The target was Ribonuclease D from Acinetobacter, an enzyme that processes tRNA. Its site combined a nonpolar patch, formed by a proline and a phenylalanine, with neighboring aromatic and basic side chains.

Target sequence, possibly a single domain: MHLLYQDIGNYRHSRRQLMQLQQLAVWREQMVKALNTPRSFILKNSSMIDLVEKNPKNAFQLSGVKDIRQNVVREHGKTILDLVKFLPEQADWPLRMARPIRHSSKDVGEKIDHLIQNVVNETSIPKEVLMRKKWMNALHQHVVFHNDEQDLPDYLLGWRYDLLTQPLIQLLRRDESYLSTQMKVMD

Starting minibinder, 64 residues: SEEEIMQDAERVFDDFLNGKLDSYWGFDEDELWEALEWLVKQGKSREEIAQILADEIYNYLQSQ

The predicted pose of the binder on its target:
């Protein structure tokens, strides 16, 4: 399954809005190839979020979306409006997204910090380049939900994988019970 | 001015190289970081990236 919407939406978005984000994100990737341009320069994530929340019906409403480039409205507005209007059957819409899992236990967190610092020392790469809070949350969710590693952010699957991603996952597995307590089961 | 916009673009690329990138011009820091990394991976020079960023700043200012 192609899961592009997970990089954009959050736990507050409805299944309809997540389906709209997915269709817009797929279109944006096609434009990356067609225009040889970074995805956020075509349509920012914040603009895509505002778009699905406003649910515009025409080009005038679309032009009012936060930070949307006006040449995108002129050249692609009809396509964008169709992508938010025409959705597949509701049964095929994504499930709601889980809440963030923000914290490891103190003990495991200290080992994580030590591991990251060792990578900094070995490589001279700054800590801020090696890891982001968003990526750490993805690792927490990976451990709690037993997701496929291929669903992790691409930044964790490249040059960081052997240095950082794989050993972090092994440490975080020791913390699965603690991480799981941060997920409130909604009945 | 064009000169001020180009100076801002160069500063942002330097912040990216130093791992100190923050949010700018409606991008969050992850989005801008991802875009700059992608441009570097495409083989763009510092000057090419700075010009591309300057165009994005201009487009953002036009939307304000």

The binder's second helix made most of the starting contacts, with help from the preceding loop and the third helix. All structures and binding changes were computational predictions, not laboratory measurements.

## Mutant 1: Gly26→Ala

The binder's loop residue Gly26, which only grazed target Lys44, Ser46 and Asp67, became alanine. Compared with the starting design, its predicted binding was judged worse. Binder Asn59 gained contact with target Arg69, but binder Trp25 lost its backbone hydrogen bond to target Lys44, and binder Phe27 left target Ser40 and Lys44. Glycine probably allowed a loop conformation that alanine disfavored.

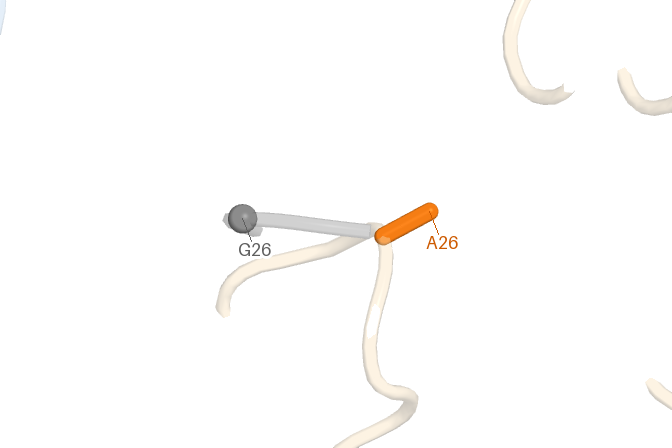
Gly26→Ala with the old binder laid onto the new pose; old side chains are gray, new ones orange and target residues blue, though none is near enough to appear here. In every panel, a dashed line is a polar contact in that particular model; a bond that most other predictions lack is treated as absent in the text.

## Mutant 2: Gly26→Asp, Phe27→Asp, Trp33→Lys

Gly26 changed along with two binder aromatics: Phe27, which lay against target Ser40, Phe41 and Lys44, and Trp33, which met target Trp135 and Tyr155. As modeled, the combination appeared to impair binding severely. No reliable pose emerged; lost aromatic packing was a plausible cause, but no single replacement could be blamed.

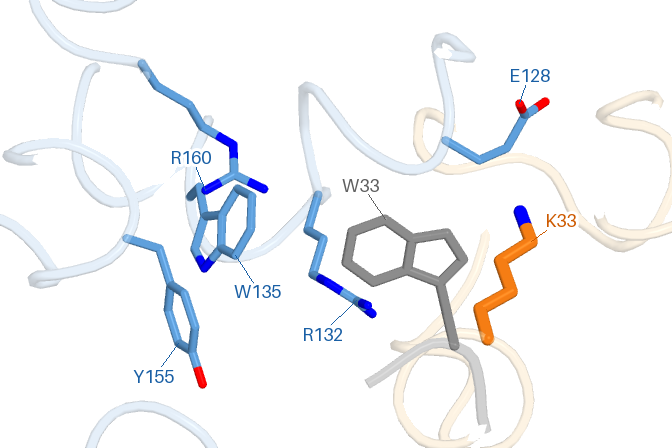
Trp33→Lys with target Arg132, Trp135 and Tyr155.

## Mutant 3: Gly19→Val, Glu34→Ile, Glu56→Gln

In the binder, loop residue Gly19 had brushed target Glu128 and Val129. Glu34 and Glu56 had formed salt bridges with target Arg39 and Arg69 and rested on target Tyr155 and Phe41, respectively. By the model's reckoning, this mutant was a far weaker binder than the working design. Its placement was uncertain, perhaps because two acidic partners for arginines had gone at once.

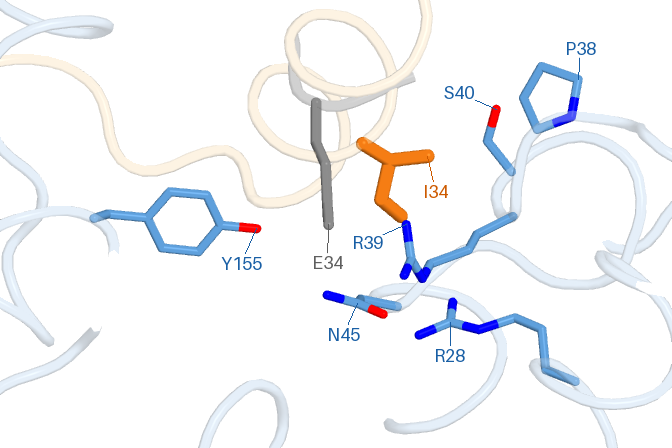
Glu34→Ile with target Arg28, Arg39 and Tyr155.

## Mutant 4: Glu31→Tyr

Binder Glu31, in the second helix, had nestled against target Ser40, Lys44 and Asn45, hydrogen bonding to the Asn45 backbone. With tyrosine there, predicted binding deteriorated sharply relative to the working design. The complex was poorly defined; a bulky ring presumably could not stand in for a carboxylate in this polar niche.

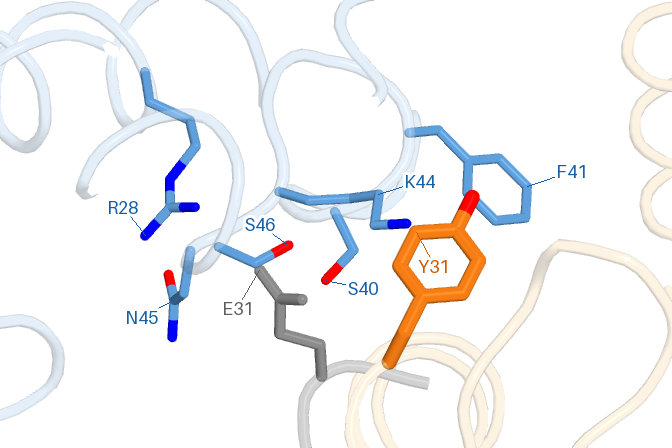
Glu31→Tyr with target Ser40, Lys44 and Asn45.

## Mutant 5: Glu31→Lys

The same binder glutamate, the partner of target Asn45, became lysine. Set against the working design, its computed binding was judged far worse. There was no dependable pose, but lysine cannot accept a hydrogen bond as a carboxylate does, and target Lys44 may have repelled it.

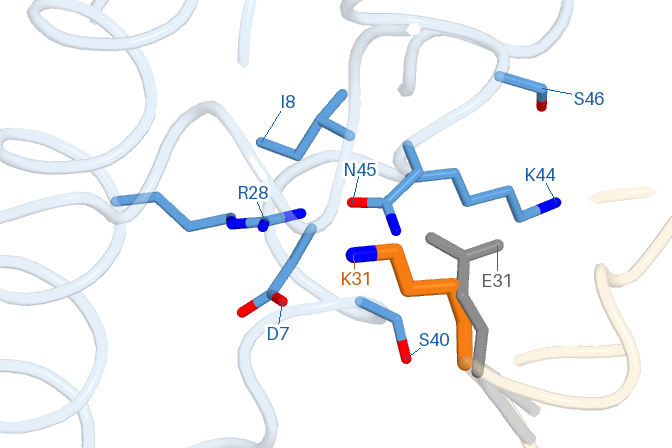
Glu31→Lys laid onto the earlier pose, with target Ser40, Lys44 and Asn45.

## Mutant 6: Phe27→Met, Glu34→Pro, Tyr60→Val

These replacements involved binder Phe27, beside target Phe41; binder Glu34, paired with target Arg39; and binder Tyr60, which skimmed target Lys44 and Asp67 from the third helix. Modeled together, they appeared to weaken binding greatly. The binder could not be placed with confidence. Proline may have distorted the second helix, although its effect was not isolated.

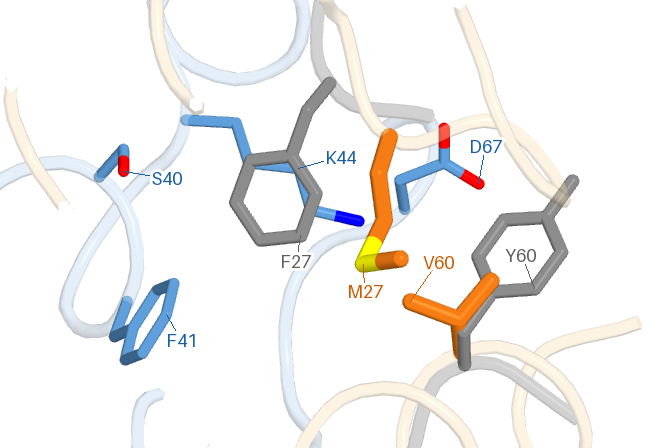
Phe27→Met and Tyr60→Val laid onto the earlier pose, with target Ser40, Phe41, Lys44 and Asp67.

## Mutant 7: Gly19→Lys, Glu31→Tyr, Glu34→Asp

Binder Gly19, at the edge of target Glu128 and Val129, changed together with the glutamates that engaged target Asn45 and Arg39. The model reckoned this a much weaker binder than the working design. No trustworthy pose resulted. Glu31→Tyr had been damaging alone and could have sufficed, leaving the other two effects unknown.

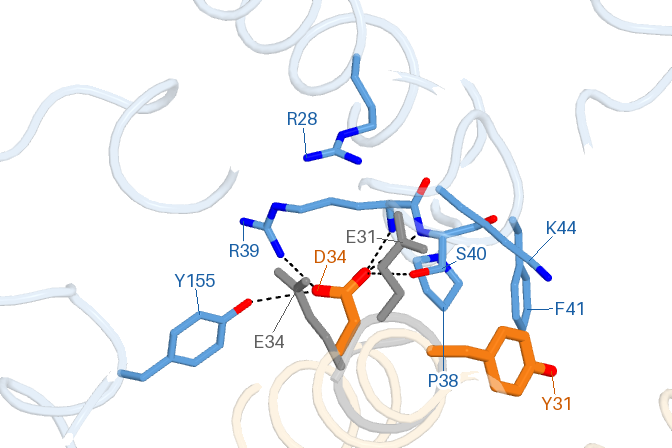
Glu31→Tyr and Glu34→Asp with target Arg39, Ser40, Lys44 and Tyr155.

## Mutant 8: Leu39→Val

Leu39, in the binder's second helix, had leaned on target Pro38. With valine in its place, expected binding fell steeply. The pose became uncertain. Valine is shorter and less comfortable in a helix, so either lost reach or a less stable helix could have been responsible.

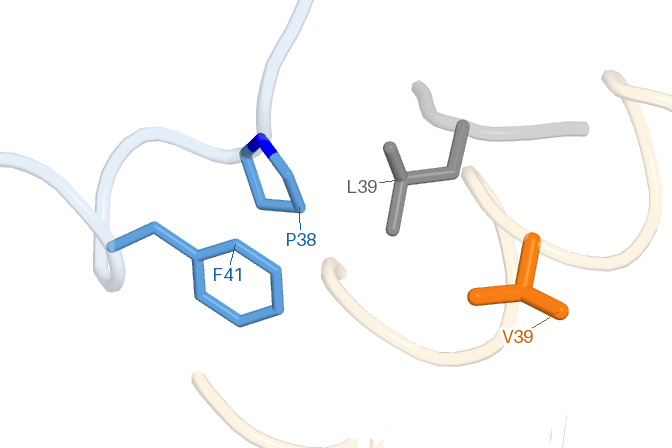
Leu39→Val with target Pro38 and Phe41.

## Mutant 9: Glu31→Asp

This replacement kept the charge of binder Glu31 but shortened the side chain that met target Ser40, Lys44 and Asn45. Against the working design, predicted binding was judged worse. Aspartate retained only the Ser40 contact and lost the backbone hydrogen bond. The penalty was milder than for tyrosine or lysine, suggesting that both charge and reach mattered.

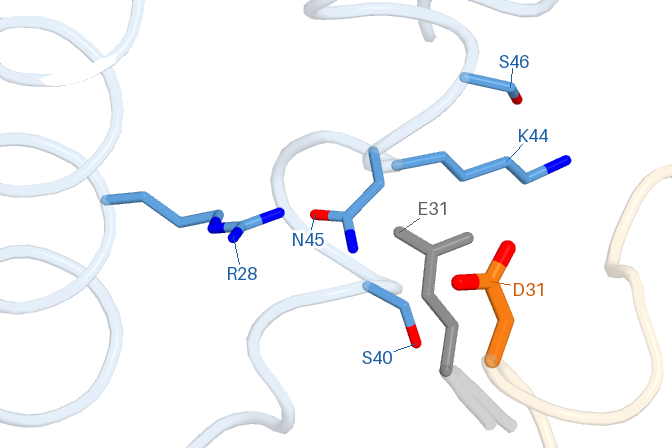
Glu31→Asp with target Ser40, Lys44 and Asn45.

## Mutant 10: Glu34→Met

Binder Glu34, which paired with target Arg39 and lay on target Tyr155, became methionine. In the model, this appeared to impair binding. No pose was reliable enough to inspect, but methionine offers similar length without charge, so the carboxylate probably contributed.

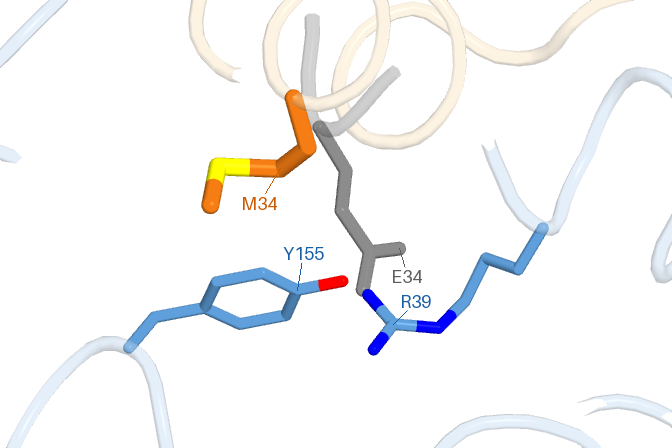
Glu34→Met with target Arg39 and Tyr155.

## Mutant 11: Glu37→Asp

Glu37, in the binder's second helix, had rested against target Tyr155 and was shortened by one methylene. By the model's reckoning, the mutant was a stronger binder than the working design. Asp37 kept that packing and added a hydrogen bond to Tyr155, likely because the shorter chain positioned its carboxylate better. This became the working design.

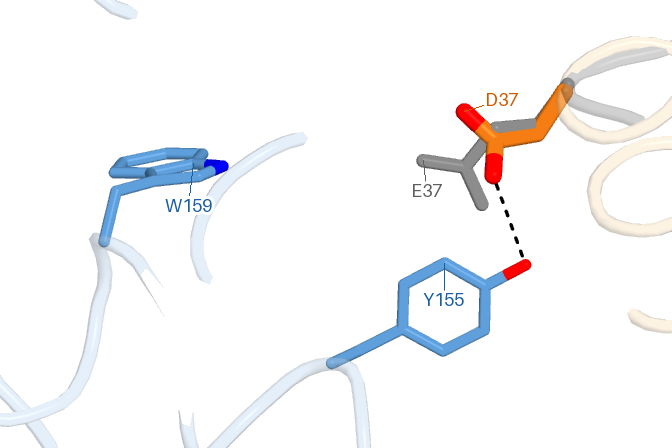
Glu37→Asp with target Tyr155 and Trp159.

## Mutant 12: Phe27→Asp

With Asp37 carried forward, binder Phe27 gave up the ring that lay against target Ser40, Phe41 and Lys44. Relative to the working design, computed binding deteriorated greatly. Asp27 found no lasting partner, and binder Trp25 lost its backbone hydrogen bond to target Lys44. The ring had apparently helped seat the loop in this setting.

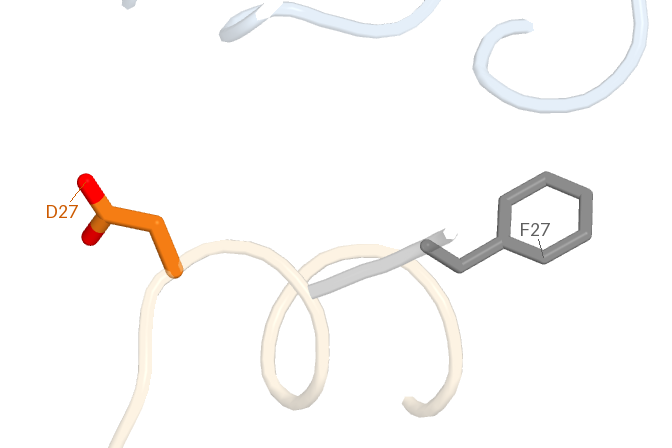
Phe27→Asp with the old binder laid onto the new pose and no target residue near enough to draw.

## Mutant 13: Glu31→Arg, Ala35→Thr, Ile52→Val

Binder Glu31, bonded to target Asn45, changed with two nonpolar binder residues: Ala35, against target Pro38 and Phe41, and Ile52, also against Phe41. Predicted binding was judged far worse than the working design's. No convincing pose remained. Arginine echoed the earlier lysine at position 31, and threonine may have crowded the patch, but the effects could not be separated.

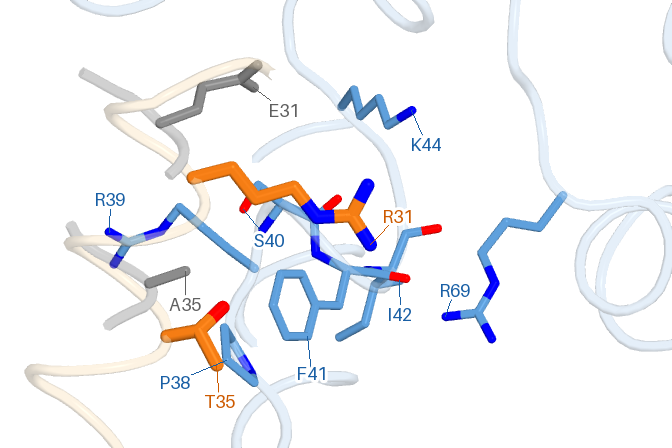
Glu31→Arg and Ala35→Thr laid onto the earlier pose, with target Pro38, Ser40, Phe41 and Lys44.

## Mutant 14: Phe27→Asp, Trp33→Tyr, Lys41→Glu

In the working design, binder Phe27 met target Ser40, Phe41 and Lys44; binder Trp33 lay on target Arg132, Trp135 and Tyr155; and binder Lys41 scarcely reached target Tyr155. Modeled together, the replacements appeared to enhance binding, and all three entered the working design.

Asp27 now formed a salt bridge with target Lys44, Tyr33 lay against target Glu128, Val129 and Arg132, and Glu41 rested on target Trp159 and hydrogen bonded to its backbone. Elsewhere, binder Phe16 reached target Val129, while binder Glu31 gained a hydrogen bond to target Asn45 and stopped packing against Lys44. Binder Glu34 came near the like charge of target Asp7, a possible cost.

Since Phe27→Asp alone had been harmful, its effect seemed to depend on its companions, which may have shifted the binder enough for the salt bridge to form. No single replacement could be credited.

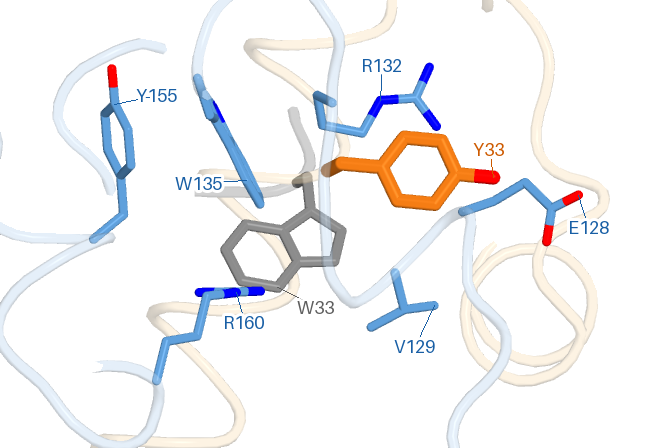
Trp33→Tyr with target Glu128, Val129, Arg132, Trp135 and Tyr155.

## Mutant 15: Ile52→Thr

Ile52, in the binder's third helix, had touched target Phe41. The model rated the threonine mutant about as good a binder as the working design, and isoleucine was retained. Thr52 still met Phe41, suggesting that a smaller branched side chain supplied enough surface.

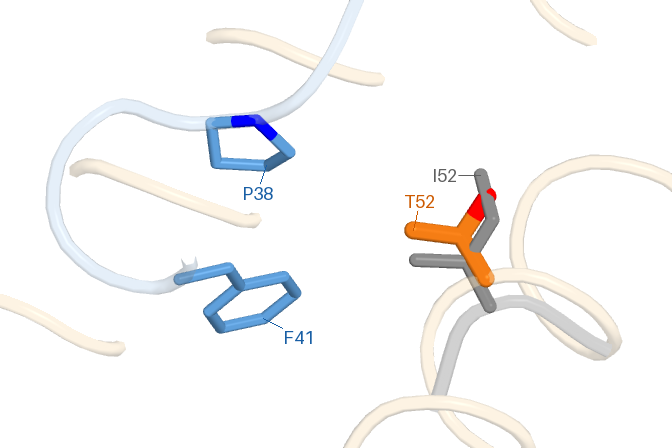
Ile52→Thr with target Pro38 and Phe41.

## The resulting design and its interface

The best design was mutant 14, carrying Phe27→Asp, Trp33→Tyr, Glu37→Asp and Lys41→Glu. It was predicted to bind far better than the start, with a confidently modeled interface.

Final sequence: SEEEIMQDAERVFDDFLNGKLDSYWGDDEDELYEALDWLVEQGKSREEIAQILADEIYNYLQSQ

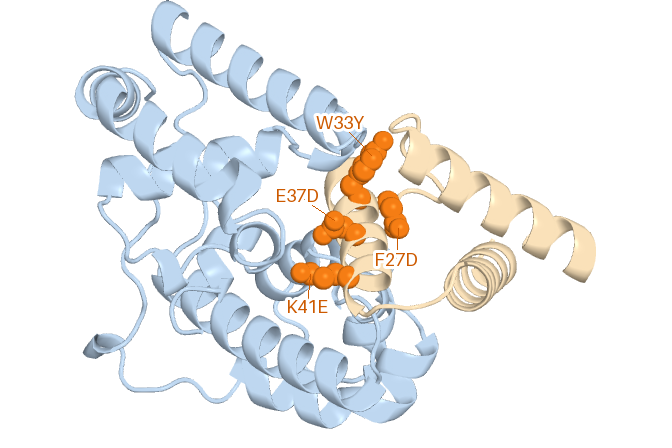
The final complex, with the target pale blue, the binder pale orange and side chains that differ from the start as orange spheres.

The predictions favored nonpolar cover for target Pro38 and Phe41, supplied by binder Ala35, Trp38, Leu39, Ile52 and Leu53. Leucine was strongly preferred to valine at 39, whereas 52 tolerated threonine; Trp38 and Leu53 were never varied.

Around that patch, they favored acidic binder residues of suitable length: glutamate at 31 for target Asn45, and aspartate at 37, which finally engaged target Trp159 and Arg160. Binder Glu34 ended up bonded to target Lys134 and Trp135, binder Glu29 and Asp30 paired with target Arg132, and binder Glu56 with target Arg69. The binder's Asp27, Tyr33 and Glu41 were supported only as a set. The predictions argued against alanine at 26, aspartate at 27 on its own, a shorter, aromatic or basic side chain at 31, and giving up the carboxylate at 34.